# Substitutions in a nanobody against Corynebacterium glutaredoxin

The target is glutaredoxin from Corynebacterium.

Target sequence: MKKVELMVRSTCGSCERVAGQIAPVVAKHGVQLALVDVDQDPELAAEYGDRVPVVVIDGEEFACWEVDNDDLDAELSN

Starting nanobody, numbered sequentially along the chain: QWQLVESGGGLVQAGGSLRLSCTASGFTFSDRLVGWYRQTAGNEREWVAFIVRERFAVYADSVKGRFTISRDNAKNTVYLQMNSLKPEDTAVYYCATDKGYFGRFWLDPNYWGQGTPVTVSS

All structures and outcomes here are computed predictions, with nothing measured in a laboratory.

## 1. R53G and R104Y

When R53G and R104Y are made in the starting binder, predicted binding goes down. In the parent, R53 in CDR2 forms a salt bridge with target D37, while R104 in CDR3 pairs with target E5 and rests against V36. The variant cannot be placed reliably, plausibly because both charge pairs are removed. The parent is kept.

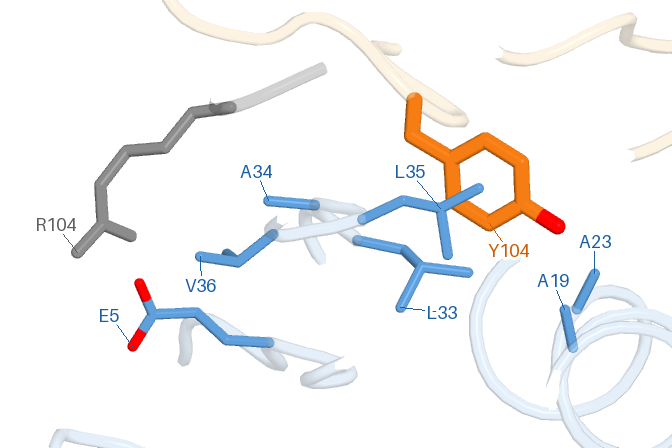
R104Y overlaid on the parent's pose near target E5 and V36, with the old side chain gray, the new one orange and target residues blue. In every panel, a dashed line is a polar contact in that particular model; the text follows the consensus of the predictions, so the two can differ.

## 2. A57H and L107Y

Relative to the parent, A57H with L107Y seems to disfavor modelled complex formation. Binder A57 only grazes target E16, whereas L107 contacts target L33 and shares a backbone hydrogen bond with it. Either larger ring may crowd the interface, but no dependable pose confirms this. Neither substitution is retained.

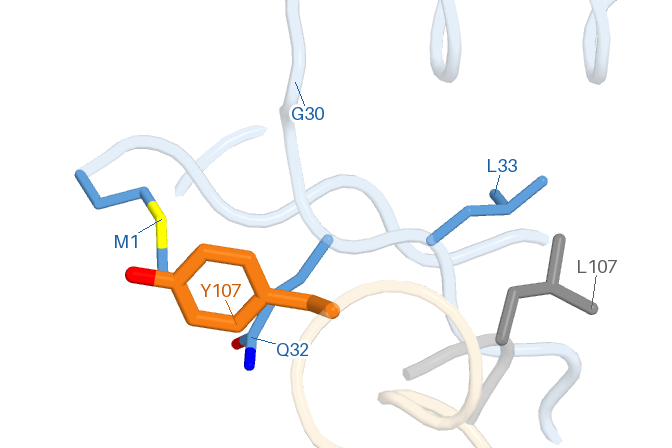
L107Y overlaid on the parent's pose near target Q32 and L33.

## 3. F56W

The predicted effect of F56W on binding, judged against the parent, is a reduction. F56 in CDR2 nestles among target V8, C15, E16 and L35. The variant's placement is uncertain, but the larger indole may fit this mostly nonpolar patch poorly. F56 stays.

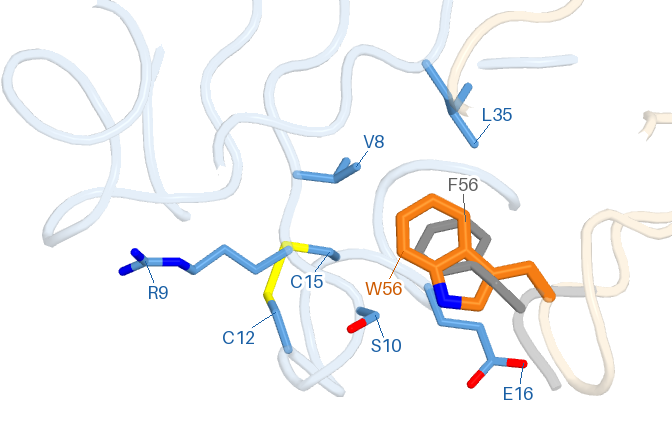
F56W with target V8, C15, E16 and L35.

## 4. F50L and F56R

Computed against the parent, F50L with F56R is negative for binding. Both CDR2 phenylalanines touch target L35 in the parent. Shrinking one and charging the other probably weakens this hydrophobic cluster, although the variant gives no trustworthy pose. The pair is dropped.

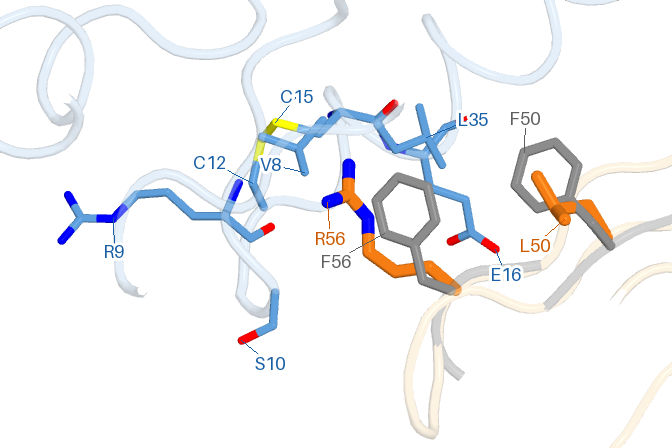
F50L and F56R overlaid on the parent's pose near target V8, C15 and L35.

## 5. W106L and L107Y

W106L with L107Y, within the binder's CDR3, is predicted to disfavor binding. Parent W106 lies across target Q32, L33 and A34, next to the backbone bond made by binder L107. The new contacts are unresolved. Both trials containing L107Y fare worse, but neither isolates it. The parent stands.

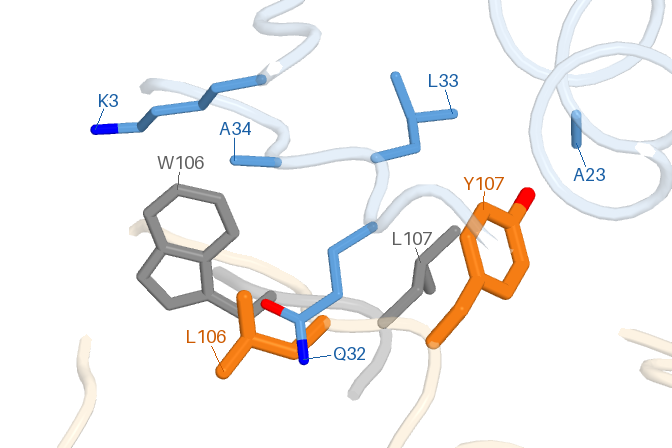
W106L and L107Y with target Q32, L33 and A34.

## 6. F105Y and L107I

When F105Y and L107I are made, predicted binding stays about the same. These CDR3 positions keep their backbone hydrogen bonds to target L35 and L33, respectively, and both add packing against L35. The conservative changes appear to preserve the backbone pairing, with no evident benefit from the extra contact. The parent is unchanged.

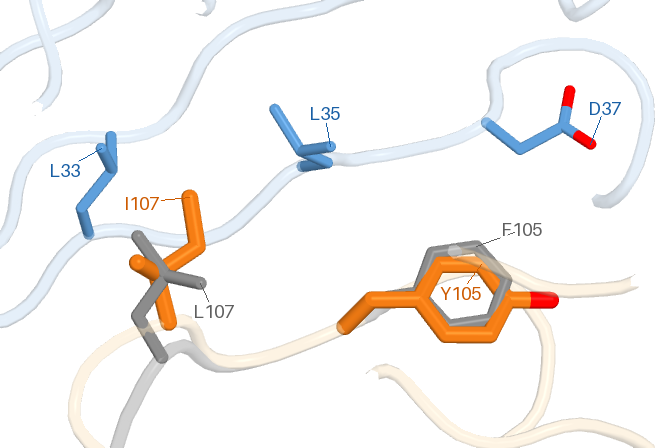
F105Y and L107I with target L33, L35 and D37.

## 7. R55I

Relative to the parent, R55I seems to leave modelled complex formation unaffected. R55 in CDR2 only brushes target E16, while I55 meets target S10 and D37, and binder F102 gains contact with target Q40. The added contacts bring no clear advantage, and R55 remains.

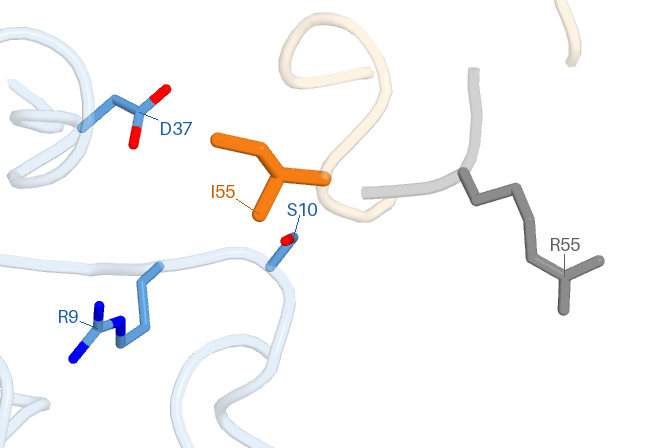
R55I near target S10 and D37, with the parent overlaid on the variant's pose.

## 8. F105Y and W106Y

The predicted effect of F105Y with W106Y on binding is an improvement over the parent. Binder Y105 keeps the backbone bond to target L35 and also leans against that residue. Binder Y106 retains target Q32 and A34 but loses L33. The neutral result with F105Y in trial 6 hints at a role for W106Y, though neither is tested alone. This variant becomes the parent.

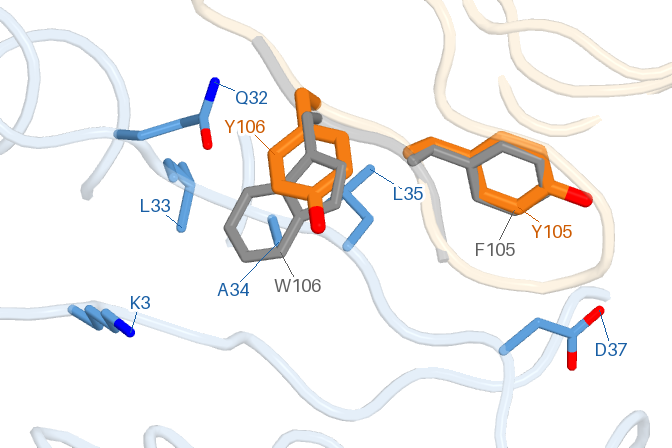
F105Y and W106Y with target Q32, A34 and L35.

## 9. R53L

Computed against the new parent, R53L is positive for binding. Binder R53 now only skims target D37 and Q40, without its original salt bridge, whereas L53 sits against target S10 and D37. A compact side chain may suit this spot better than a flexible, poorly paired charge. R53L is carried forward.

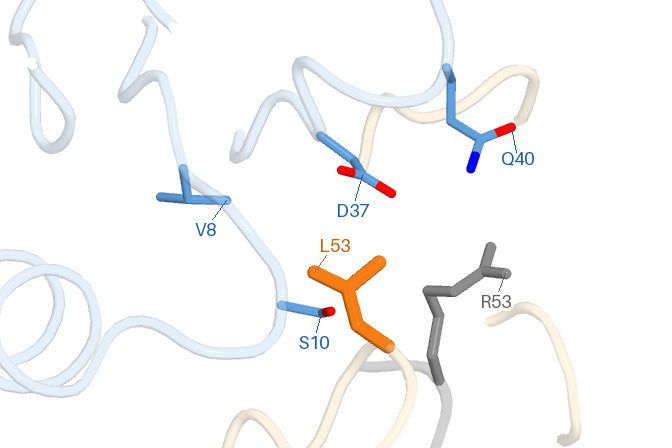
R53L with target S10, D37 and Q40.

## 10. L53K and G103R

L53K with G103R, within the binding loops, is predicted to disfavor binding strongly. Binder K53 trades leucine's packing for a salt bridge with target D37. Binder R103 touches and hydrogen-bonds to target Q40, and binder Y105 regains packing against target L35. However, the backbone bond from binder G103 to target D37 disappears. The lost bond and leucine contacts may outweigh the new polar interactions, which must compete with water. The parent is kept.

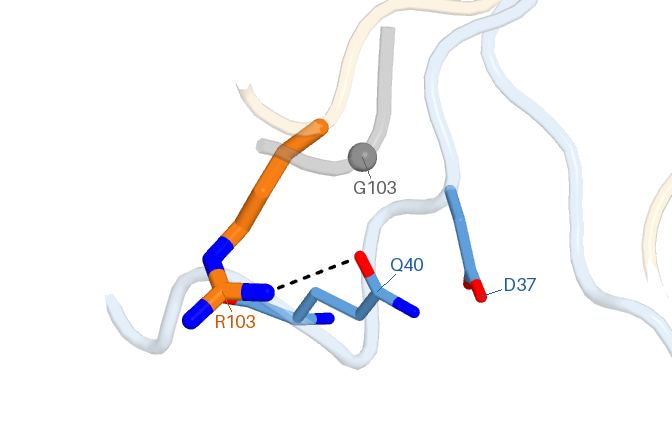
G103R with target D37 and Q40.

## 11. F56K and V58S

When F56K and V58S are made, predicted binding falls sharply. Parent F56 contacts target V8, C15, E16, A19 and L35, and binder V58 also meets E16 and A19 on the target helix. No reliable pose emerges, consistent with polar side chains failing to replace this nonpolar cover. Both substitutions are discarded.

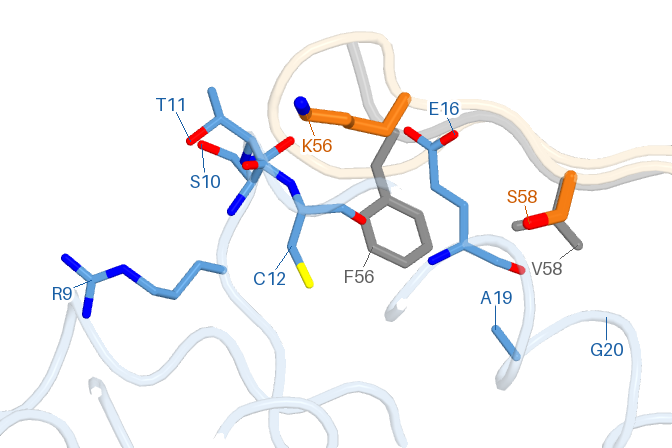
F56K and V58S overlaid on the parent's pose near target E16 and A19.

## 12. F56Y and G103L

Relative to the parent, F56Y with G103L seems to disfavor modelled complex formation greatly. Tyrosine adds a hydroxyl to the ring that meets target C15 and L35, and leucine adds bulk where the binder backbone bonds to target D37. Either could disturb the fit, but the variant's geometry is uncertain. Neither is kept.

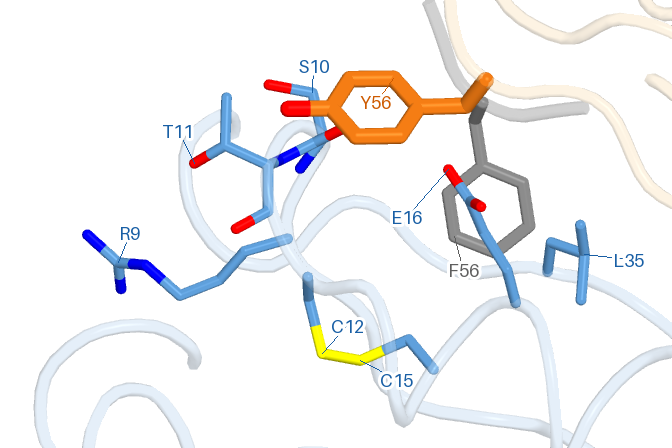
F56Y overlaid on the parent's pose near target S10, C15 and L35.

## 13. R104N and Y105L

The predicted effect of R104N with Y105L on binding is a large reduction. Asparagine cannot reproduce the salt bridge from binder R104 to target E5 and may lose the contact with target V36. Leucine could in principle keep the backbone bond to target L35, but there is no dependable pose to check. The parent stands.

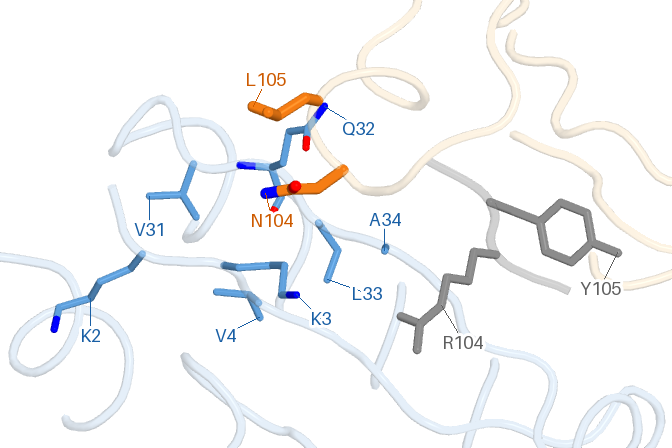
R104N and Y105L overlaid on the parent's pose near target Q32, L33 and A34.

## 14. L53H and V58F

Computed against the parent, L53H with V58F is strongly negative for binding. Rings replace the aliphatic side chains that meet target S10 and D37 (binder L53) and target E16 and A19 (binder V58). Crowding at the helix is one possible cause, though the complex cannot be modelled with confidence. The pair is dropped.

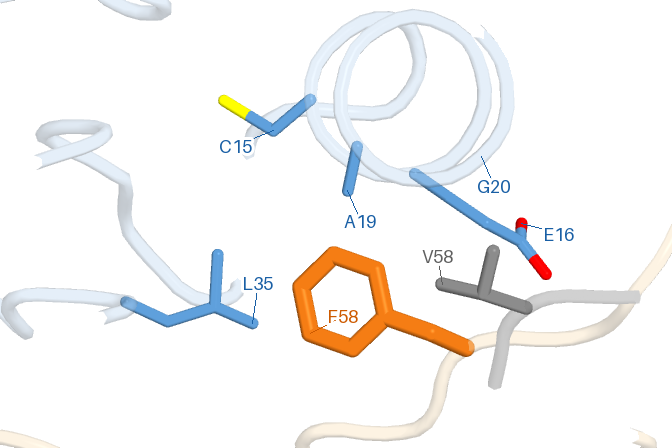
V58F with target E16, A19 and G20.

## 15. F102P and L107V

F102P with L107V, within CDR3, is predicted to favor binding. Binder position 102 has no persistent target contact before or after. Binder V107 keeps both the backbone bond and the packing with target L33 but gives up L35. These contacts do not explain the gain, although proline might restrain the loop and valine suits an extended backbone. Both substitutions enter the parent.

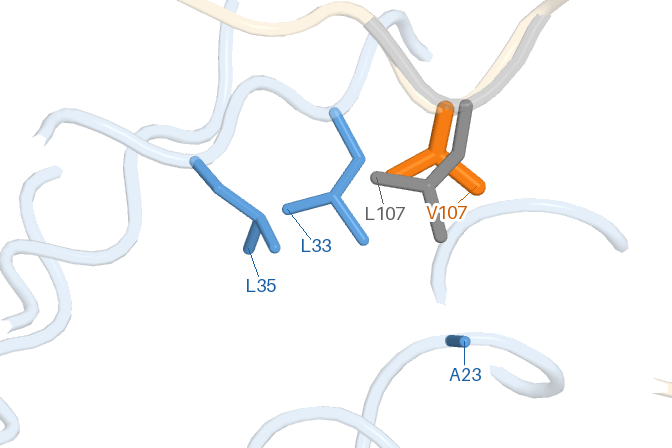
L107V with target A23, L33 and L35.

## 16. F56V

When F56V is made, predicted binding drops steeply. Binder V56 reaches only target E16, losing V8, C15, A19 and L35. Added contacts from binder V58 to target G20 and from binder Y105 to target L35 do not compensate. Together with F56W, this suggests that the site depends on size and shape as well as hydrophobicity. F56 stays.

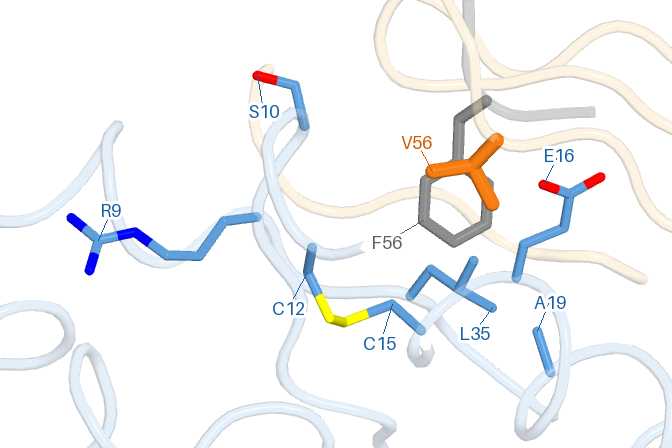
F56V with target C15, E16, A19 and L35.

## 17. D108T and P109F

Relative to the parent, D108T with P109F seems to favor modelled complex formation. In CDR3, D108 scarcely reaches target L33, whereas T108 rests against target Q32. Binder position 109 makes no lasting contact in either form. The gain could reflect the new contact, the removed charge or an altered loop shape. Both substitutions are retained.

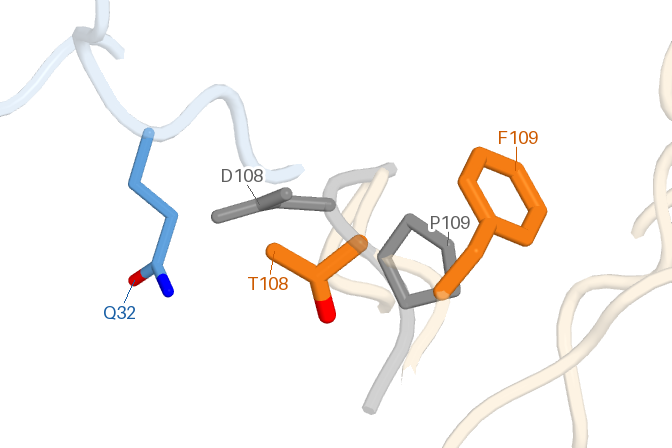
D108T and P109F with target Q32.

## The resulting design and what the target favors

The best design comes from trial 17 and carries R53L, F102P, F105Y, W106Y, L107V, D108T and P109F. It is predicted to bind far better than the starting nanobody, with a confidently modelled interface.

Final sequence: QWQLVESGGGLVQAGGSLRLSCTASGFTFSDRLVGWYRQTAGNEREWVAFIVLERFAVYADSVKGRFTISRDNAKNTVYLQMNSLKPEDTAVYYCATDKGYPGRYYVTFNYWGQGTPVTVSS

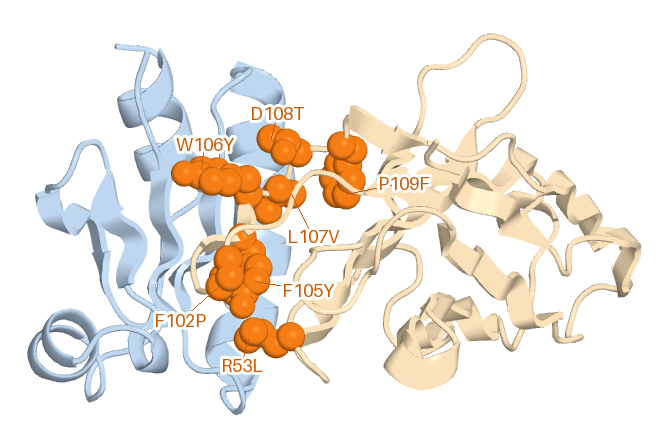
The final complex, with the target pale blue, the binder pale orange and side chains that differ from the start as orange spheres.

The predictions favor a CDR3 that pairs with the target strand, through backbone hydrogen bonds from binder G103, Y105 and V107 to target D37, L35 and L33. Along this stretch, the best design uses arginine at 104 for target E5, aromatic rings at 105 and 106, an aliphatic residue at 107 and threonine at 108 against target Q32. These positions change only in paired substitutions, so their individual preferences remain tentative.

In CDR2, the clearest predicted preferences are phenylalanine at 56, among target V8, C15, E16 and L35, and leucine over arginine at 53, beside target S10. Binder F50, V58 and framework W47 add nonpolar contact with target L35, A19 and P24, respectively, and binder A57 makes a backbone hydrogen bond to target E16.

The predictions argue against resizing F56 or making it polar and, less certainly, against losing R104 or placing bulky side chains at 58 and 103 or tyrosine at 107. They favor preserving backbone pairing and close nonpolar fit over simply adding contacts or salt bridges.